Biochemist: What surface does this 74-residue minibinder cover? Its target is a Phage-Barnase-EndoU-ColicinE5/D-RelE like nuclease 2 domain-containing protein from Bacteroidota.

Target sequence: MPLNLLKEYNNLLDLIGMDTPSKYRSLRGVFDRDFIHSSQPTFIGKPVFPTPKEGLDIVDILFAHLTTVIVDKKERRREFDLQRSLRLHWVRFHLDQRKTEDILVFSVKEPEGIRTYIYDRPEKYVVILEPLKKTTGYYLLTAYYVEGRDAKRNKFEKKYKRRLQDVL

Starting binder: GIIRTIREALKLAAKLMSYYKRGSRDWDRFEDAWFQLYQLLVKATGGTMTPGERRQLDRIARDLARAQREYDNQ

Here is the predicted structure of the unmutated complex.
Amino acid sequence: MPLNLLKEYNNLLDLIGMDTPSKYRSLRGVFDRDFIHSSQPTFIGKPVFPTPKEGLDIVDILFAHLTTVIVDKKERRREFDLQRSLRLHWVRFHLDQRKTEDILVFSVKEPEGIRTYIYDRPEKYVVILEPLKKTTGYYLLTAYYVEGRDAKRNKFEKKYKRRLQDVL
Amino acid sequence: GIIRTIREALKLAAKLMSYYKRGSRDWDRFEDAWFQLYQLLVKATGGTMTPGERRQLDRIARDLARAQREYDNQ
Repeated sequence: MPLNLLKEYNNLLDLIGMDTPSKYRSLRGVFDRDFIHSSQPTFIGKPVFPTPKEGLDIVDILFAHLTTVIVDKKERRREFDLQRSLRLHWVRFHLDQRKTEDILVFSVKEPEGIRTYIYDRPEKYVVILEPLKKTTGYYLLTAYYVEGRDAKRNKFEKKYKRRLQDVL
Repeated sequence: GIIRTIREALKLAAKLMSYYKRGSRDWDRFEDAWFQLYQLLVKATGGTMTPGERRQLDRIARDLARAQREYDNQ
């Protein structure tokens, strides 16, 4: 059995010593377990959807969103992101709410619309959802390890202070 | 097979969505089709797709193909 399929929250996946094709295969195995060979994820009883994107297969779009970051907004180019990829198995864990202790769940009215956050405070990990207007559910927008300026400024603790009364 | 058919329909729905402004009537129409197709994909992948859901897929796929032709003829 591939070792990364045995990794549990809050351990990181292990990509040390892997070439690029091996990293891809290992990460894709974890992704397939969590998003393809499992029922559709739900959050607070509501279905969670990947975001639609023109021209690409939906499975590949979701996998790319969970393992890469945009490095060139102008050309919309994405590159592999180690911190995001090492925590790939944490996305489904948090959508399934398998831990509630020290996890902040809240919604905020942002300039771009309502956002719902699942923020794991001890691990500094956030899952960001967009509540849908016309149907029950959420888009899964992104998930990542909070570091750098956002961590120093306590970005998500500050967002929590201005949370809406209800989780949307 | 059926999974490929649903994936192609998902691509078409996303393409049609991209023609319209977010929140417009047409964008909402194709977003709704996309949600239905994604849930059909989950069922097909899990081997639980019913004959009624197969007919639903066929209706959505025909509607999307028609919408694309109508867009192309503008």

Structural biologist: Its first two helices cover a hydrophobic patch around target Phe49, Pro50, Pro52 and Ile58, bordered by polar Gln40, Glu54 and Asp57. All structures and outcomes here are computed predictions, untested by experiment.

Biochemist: Each round mutates the best design so far, the parent sequence. What about R7Y/Y38E?

Structural biologist: Arg7 in helix 1 forms a salt bridge with target Asp57 and touches Val59; Tyr38 in helix 2 lies against target Gln40, Phe49 and Pro50. Predicted binding is greatly reduced, and no reliable pose emerges. Losing the bridge and putting charge against hydrophobic residues may both hurt.

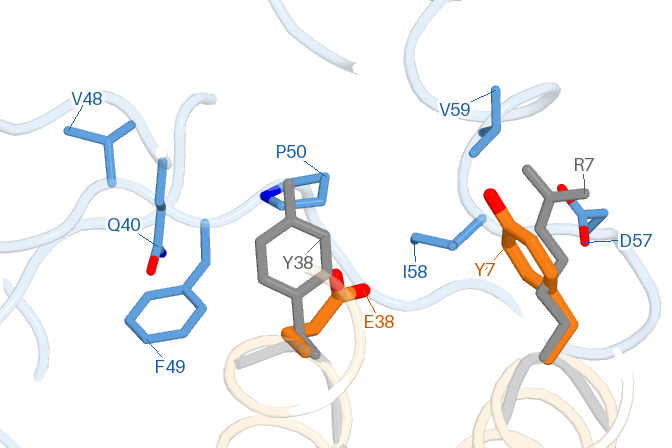
R7Y/Y38E overlaid on the parent's pose, with old side chains gray, new ones orange, and target residues, including Phe49 and Asp57, blue. In every panel, a dashed line is a polar contact in that particular model; only those that persist from model to model count as bonds in the text.

Biochemist: And M17W/Y38I, which also changes helix 1's contact with target Pro52?

Structural biologist: It is predicted to be very damaging. The binder cannot be placed with confidence, but isoleucine may be a poor substitute for a broad ring.

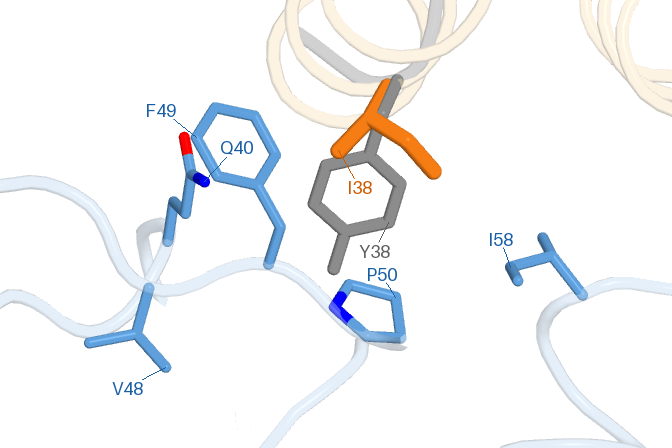
Y38I overlaid on the parent's pose, near target Gln40, Phe49 and Pro50.

Biochemist: What does S18T/R22L/L41Q do?

Structural biologist: Ser18 hydrogen-bonds to target Glu54, loop residue Arg22 pairs with target Glu130, and Leu41 grazes target Ile58. The combination is expected to reduce affinity sharply. Without a dependable pose, the cause is unclear.

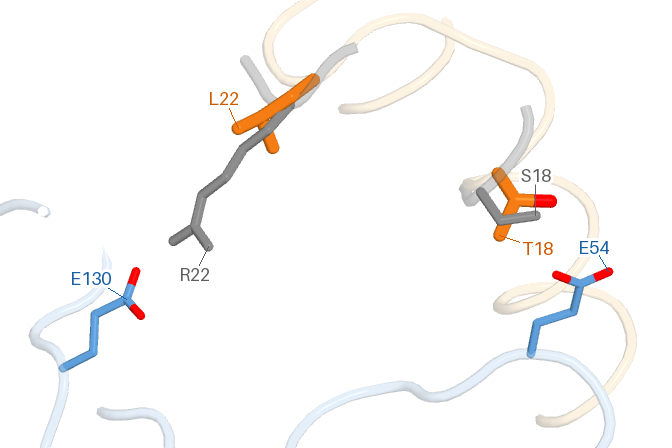
S18T/R22L beside target Glu54 and Glu130.

Biochemist: How about F35L/Y38F, both in helix 2?

Structural biologist: Binder Phe35 meets target Phe49, Leu132, Thr135 and Tyr139, a turn from binder Tyr38. Predicted binding is improved, and this becomes the parent sequence. Both replacements stay hydrophobic and keep the same partners, so the contacts don't explain the gain.

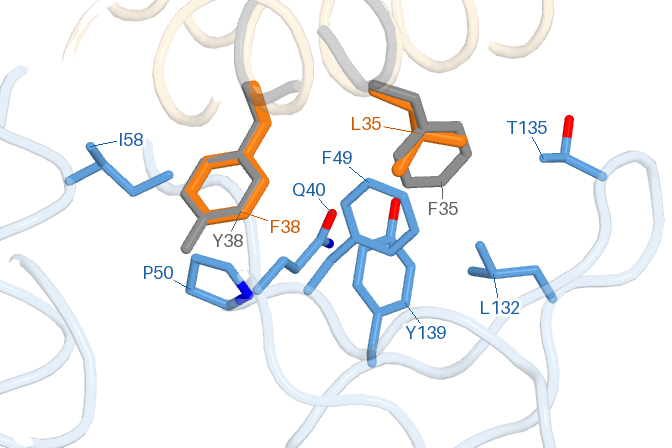
F35L/Y38F among target Phe49, Pro50, Leu132 and Tyr139.

Biochemist: What happens with K11I/Q39T?

Structural biologist: Lys11 rests on target Leu56 and Asp57; Gln39 hydrogen-bonds to target Gln40 and touches Phe49. Predicted binding is essentially unchanged, so the parent stays. Ile11 only brushes target Gly55, while Thr39 keeps the hydrogen bond, suggesting the lost packing matters little.

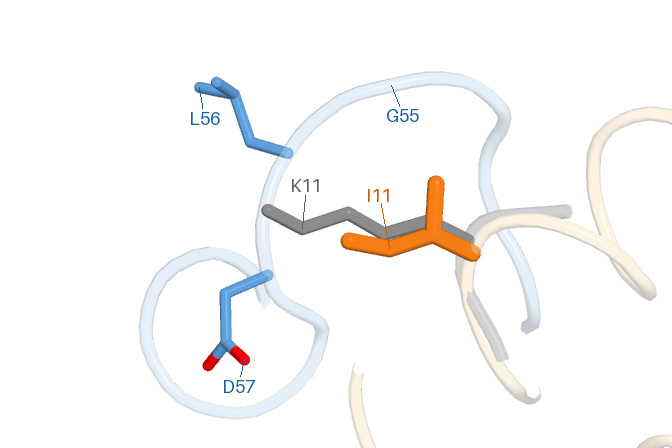
K11I near target Gly55, Leu56 and Asp57.

Biochemist: And S18Y/F38Y?

Structural biologist: Ser18 touches target Glu54, and Phe38 covers target Gln40, Phe49 and Pro50. The pair is predicted to boost binding and is carried forward. Tyr18 hydrogen-bonds to the backbone of target Pro52 and lies along Lys53 and Glu54, while the restored Tyr38 adds target Ile58. Fuller coverage of the loop may help, though either mutation could contribute.

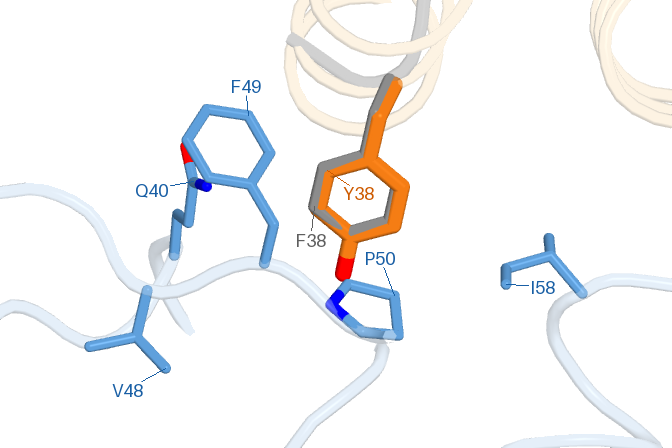
F38Y with target Gln40, Phe49, Pro50 and Ile58.

Biochemist: How does W34F/Y38M/L41N fare?

Structural biologist: Trp34 spans target Phe49 through Pro52 and, like binder Tyr38 and marginally Leu41, reaches target Ile58. This variant is far inferior by the score. Phe34 retains only target Pro52 and Ile58, Met38 loses target Gln40, and Asn41 has no stable partner. The smaller side chains probably leave the patch underfilled.

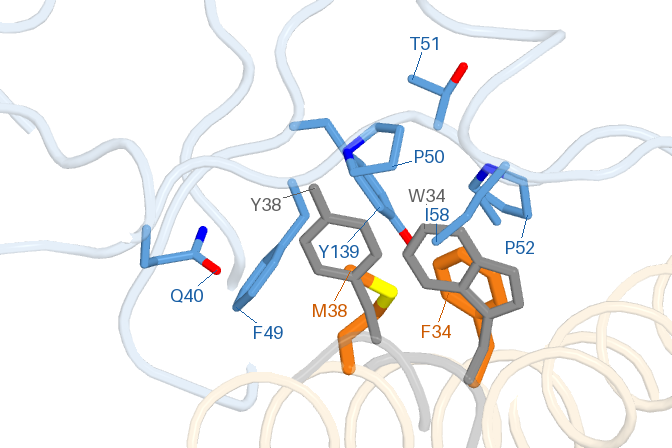
W34F/Y38M against target Phe49, Pro50, Pro52 and Ile58.

Biochemist: What about L10Y/Y18V in helix 1?

Structural biologist: Leu10 skims target Ile58, and Tyr18 holds the target's Pro52 loop. Predicted binding is much reduced. Tyr10 hydrogen-bonds to target Asp57 and the Ile58 backbone, but Val18 keeps only target Glu54, and binder Arg7 leaves target Val59. The new bonds apparently cannot offset crowding or lost loop contact.

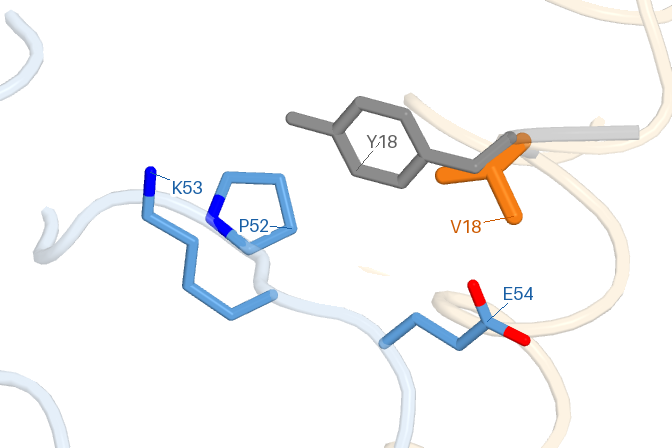
Y18V beside target Pro52, Lys53 and Glu54.

Biochemist: And Y18R/V42Y, changing that same tyrosine and the valine resting on target Gln40?

Structural biologist: It is predicted to be tolerated, without displacing the parent sequence. Arg18 forms a salt bridge with target Glu54, and Tyr42 hydrogen-bonds to the backbone of target Phe35. These may compensate for what Tyr18 provides.

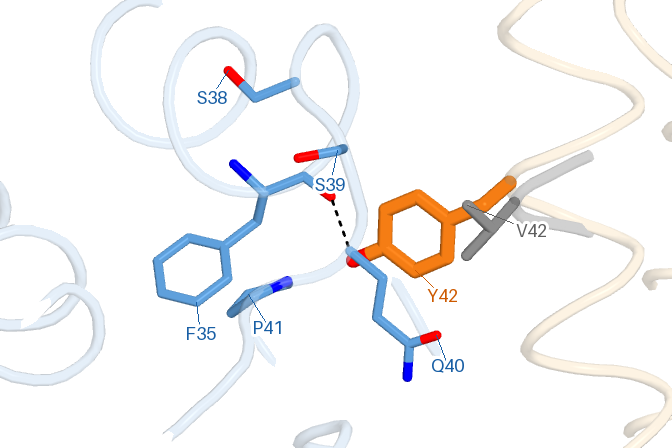
V42Y near target Phe35, Ser39 and Gln40.

Biochemist: What comes of A14M/L35K/Q39T?

Structural biologist: Ala14 lightly touches target Pro52 through Glu54, Leu35 meets target Phe49, Leu132 and Tyr139, and Gln39 bonds to target Gln40. These mutations are predicted to diminish binding greatly. Met14 presses on the loop and Lys35 hydrogen-bonds to target Thr135, but binder Tyr18 loses its backbone bond. Since Q39T is tolerated earlier, bulk at 14 or charge at 35 seems the likelier cause.

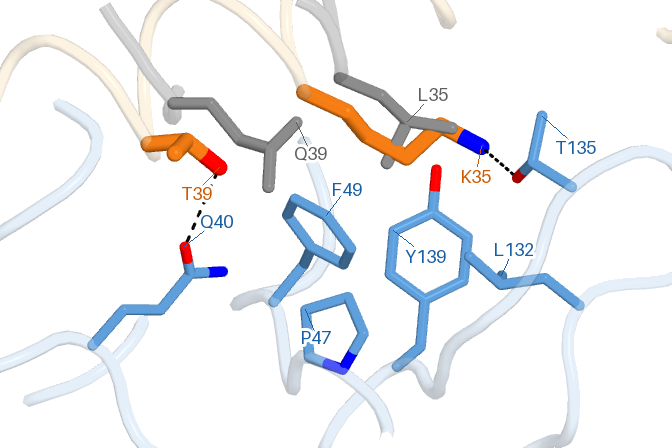
L35K/Q39T among target Gln40, Phe49, Leu132 and Thr135.

Biochemist: And A14D/T45L, changing that alanine and the threonine against target Ile36?

Structural biologist: Affinity is expected to fall steeply. Asp14 hydrogen-bonds to the target backbone from Lys53 to Gly55, and Leu45 still meets target Ile36. Binder Tyr18 again loses its bond to target Pro52, so larger residues at 14 may disturb the loop's fit.

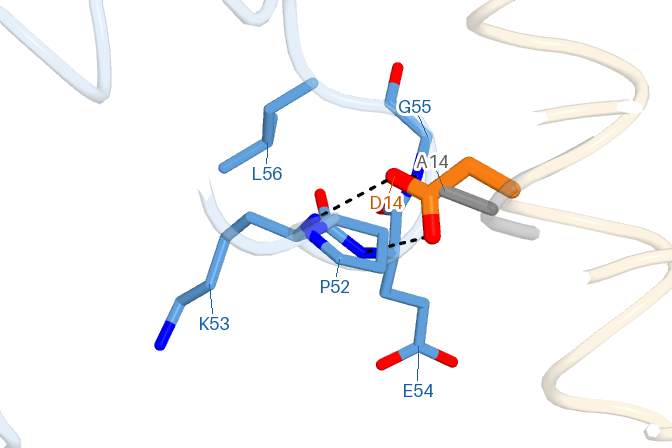
A14D beside the target loop from Pro52 to Leu56.

Biochemist: How about R7L/Y38I?

Structural biologist: Arg7 pairs with target Asp57, while Tyr38 covers the central patch. The result is far inferior by the score. Leu7 hardly reaches target Asp57, and Ile38 loses target Gln40 and Ile58. The missing charge and the missing ring could both matter.

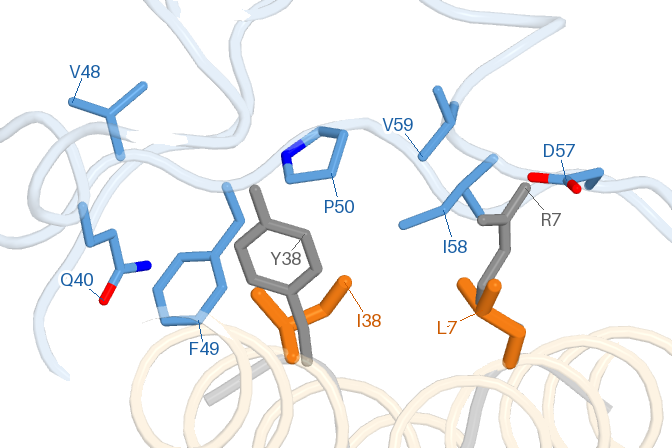
R7L/Y38I with target Gln40, Phe49, Asp57 and Ile58.

Biochemist: What of M17N/W34R, where both original residues touch target Pro52?

Structural biologist: That round is predicted to be severely damaging. Asn17 makes no lasting contact. Arg34 keeps target Pro52 and hydrogen-bonds to Tyr139, but gives up the rest of tryptophan's footprint, probably a poor trade on a hydrophobic surface.

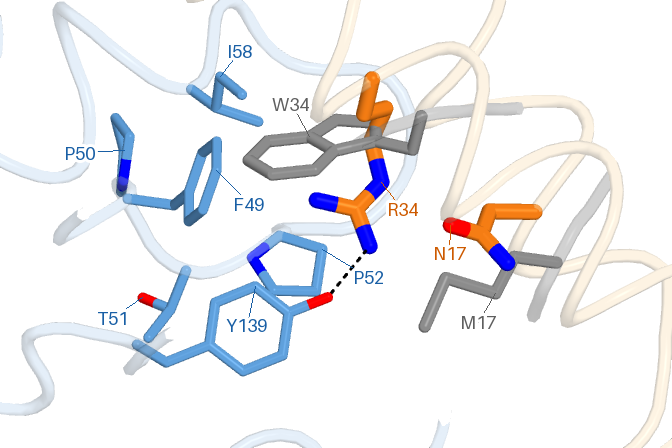
M17N/W34R near target Phe49, Pro52, Ile58 and Tyr139.

Biochemist: And Y18S/L35P?

Structural biologist: Tyr18 bonds to target Pro52, and Leu35 sits among target Phe49, Leu132 and Tyr139. Predicted binding is reduced. Ser18 touches only target Glu54, and Pro35 exchanges target Tyr139 for Thr135. Besides the lost hydrogen bond, proline may distort helix 2.

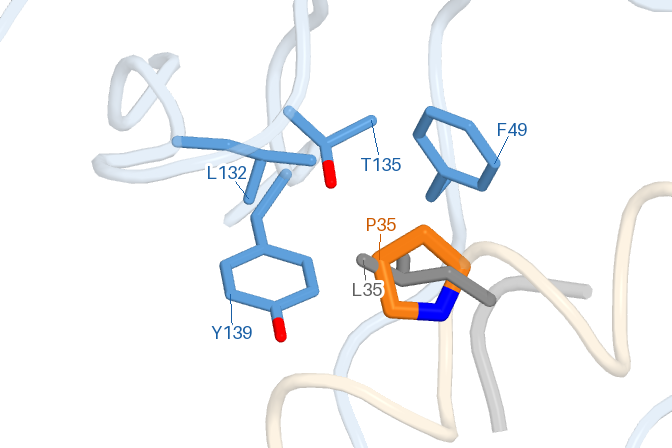
L35P among target Phe49, Leu132, Thr135 and Tyr139.

Biochemist: What does G1S/L10A/L57A do?

Structural biologist: Leu10 grazes target Ile58; binder Gly1 and Leu57, the latter in helix 3, have no consistent target contact. The trio is expected to enhance affinity and becomes the parent sequence. Ala10 settles against target Ile58, while binder Trp34 gains target Ile61 and a bond to the Pro50 backbone but loses Phe49. A smaller residue at 10 may allow closer seating, although Ser1 and Ala57, still off the interface, could act indirectly.

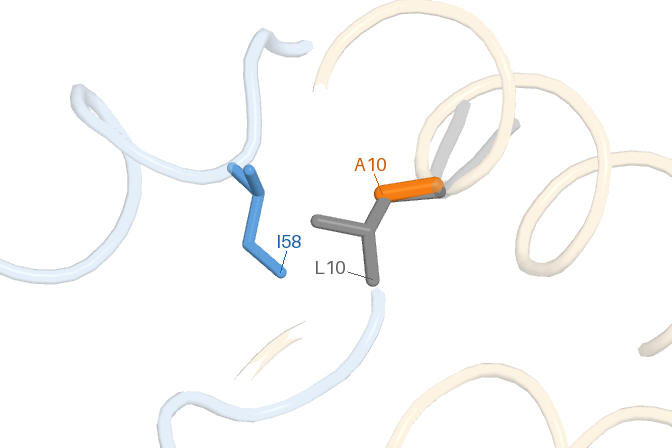
L10A beside target Ile58.

Biochemist: How does R7M/K11H/W34F compare?

Structural biologist: Arg7 and Lys11 both meet target Asp57, and Trp34 has that backbone bond. Predicted binding is greatly reduced. Met7 loses contact, His11 bonds to the backbone of target Leu56, and Phe34 loses target Ile61 and the Pro50 bond. Phenylalanine lacks tryptophan's reach and ring NH, which may compound the lost salt bridge.

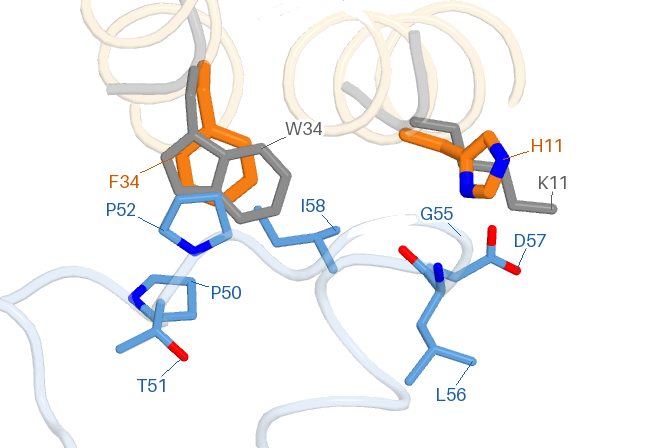
K11H/W34F with target Pro50, Pro52, Leu56 and Asp57.

Biochemist: And K11L/D28R?

Structural biologist: Lys11 lies on target Leu56 and Asp57, and Asp28 pairs with target Lys134. Predicted binding is about unchanged, and the parent is kept. Leu11 touches target Gly55 and Leu56, while Arg28 scarcely meets target Lys134. That salt bridge may be dispensable, or offset by binder Arg22 regaining its own with target Glu130.

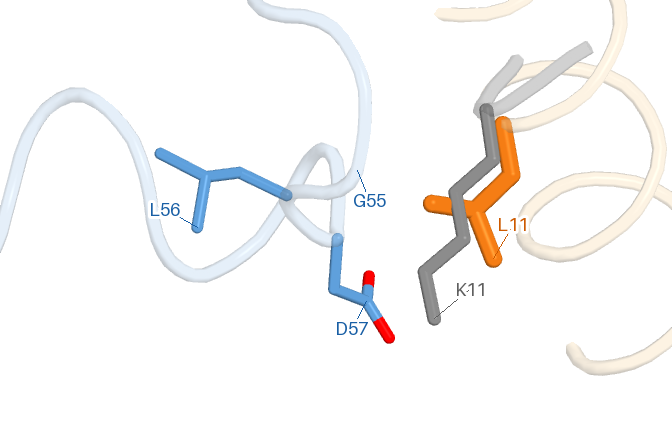
K11L near target Gly55, Leu56 and Asp57.

Biochemist: What about Y38Q/V42Q?

Structural biologist: Tyr38 covers the patch and now bonds to the backbone of target Phe35; Val42 touches target Ser39 and Gln40. The pair is predicted to diminish binding sharply. Gln42 adds a bond to the backbone of target Ser38, but Gln38 retains only target Phe49 and Ile58. Losing the ring is again a plausible cause.

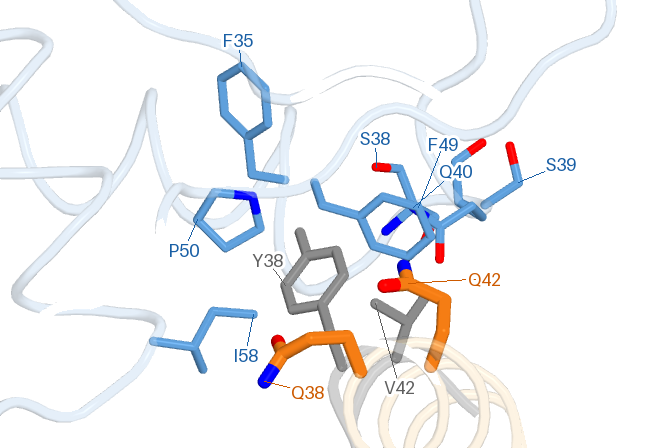
Y38Q/V42Q among target Phe35, Ser38, Gln40 and Phe49.

Biochemist: Which design is best overall?

Structural biologist: The one carrying G1S/L10A/S18Y/F35L/L57A, which has a confidently modelled interface and is far superior to the start by the score.

Its sequence: SIIRTIREAAKLAAKLMYYYKRGSRDWDRFEDAWLQLYQLLVKATGGTMTPGERRQADRIARDLARAQREYDNQ

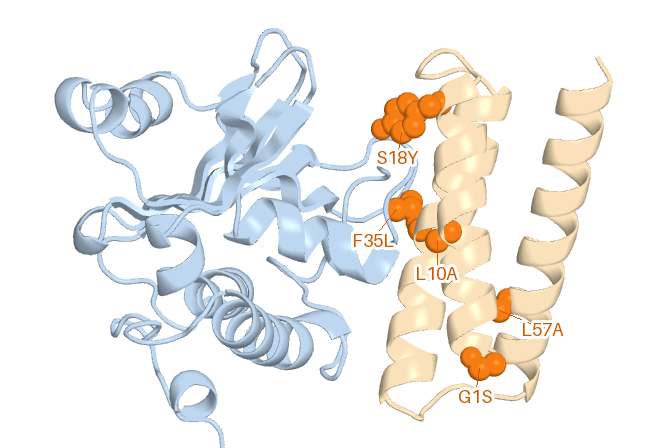
The final complex, with the target pale blue, the binder pale orange, and side chains that differ from the start as orange spheres.

Biochemist: So what does this target want from a binder?

Structural biologist: The predictions favor an aromatic center on helix 2, with tryptophan at 34 and tyrosine or phenylalanine at 38, over target Phe49 through Pro52 and Ile58. Beside it they favor a hydrophobic residue such as leucine at 35. On helix 1 they favor Arg7 facing target Asp57, small residues at 10 and 14, and Met17 and Tyr18 at the target's Pro52 loop. Binder positions 11, 28, 39 and 42 appear more permissive.

They disfavor nonaromatic residues at 38, replacing Trp34 or Arg7, enlarging 10 or 14, and lysine or proline at 35. Every round combines mutations, so these individual preferences are inferences. Across the series, though, new hydrogen bonds at the edge do not rescue predicted binding when the central aromatic packing is lost.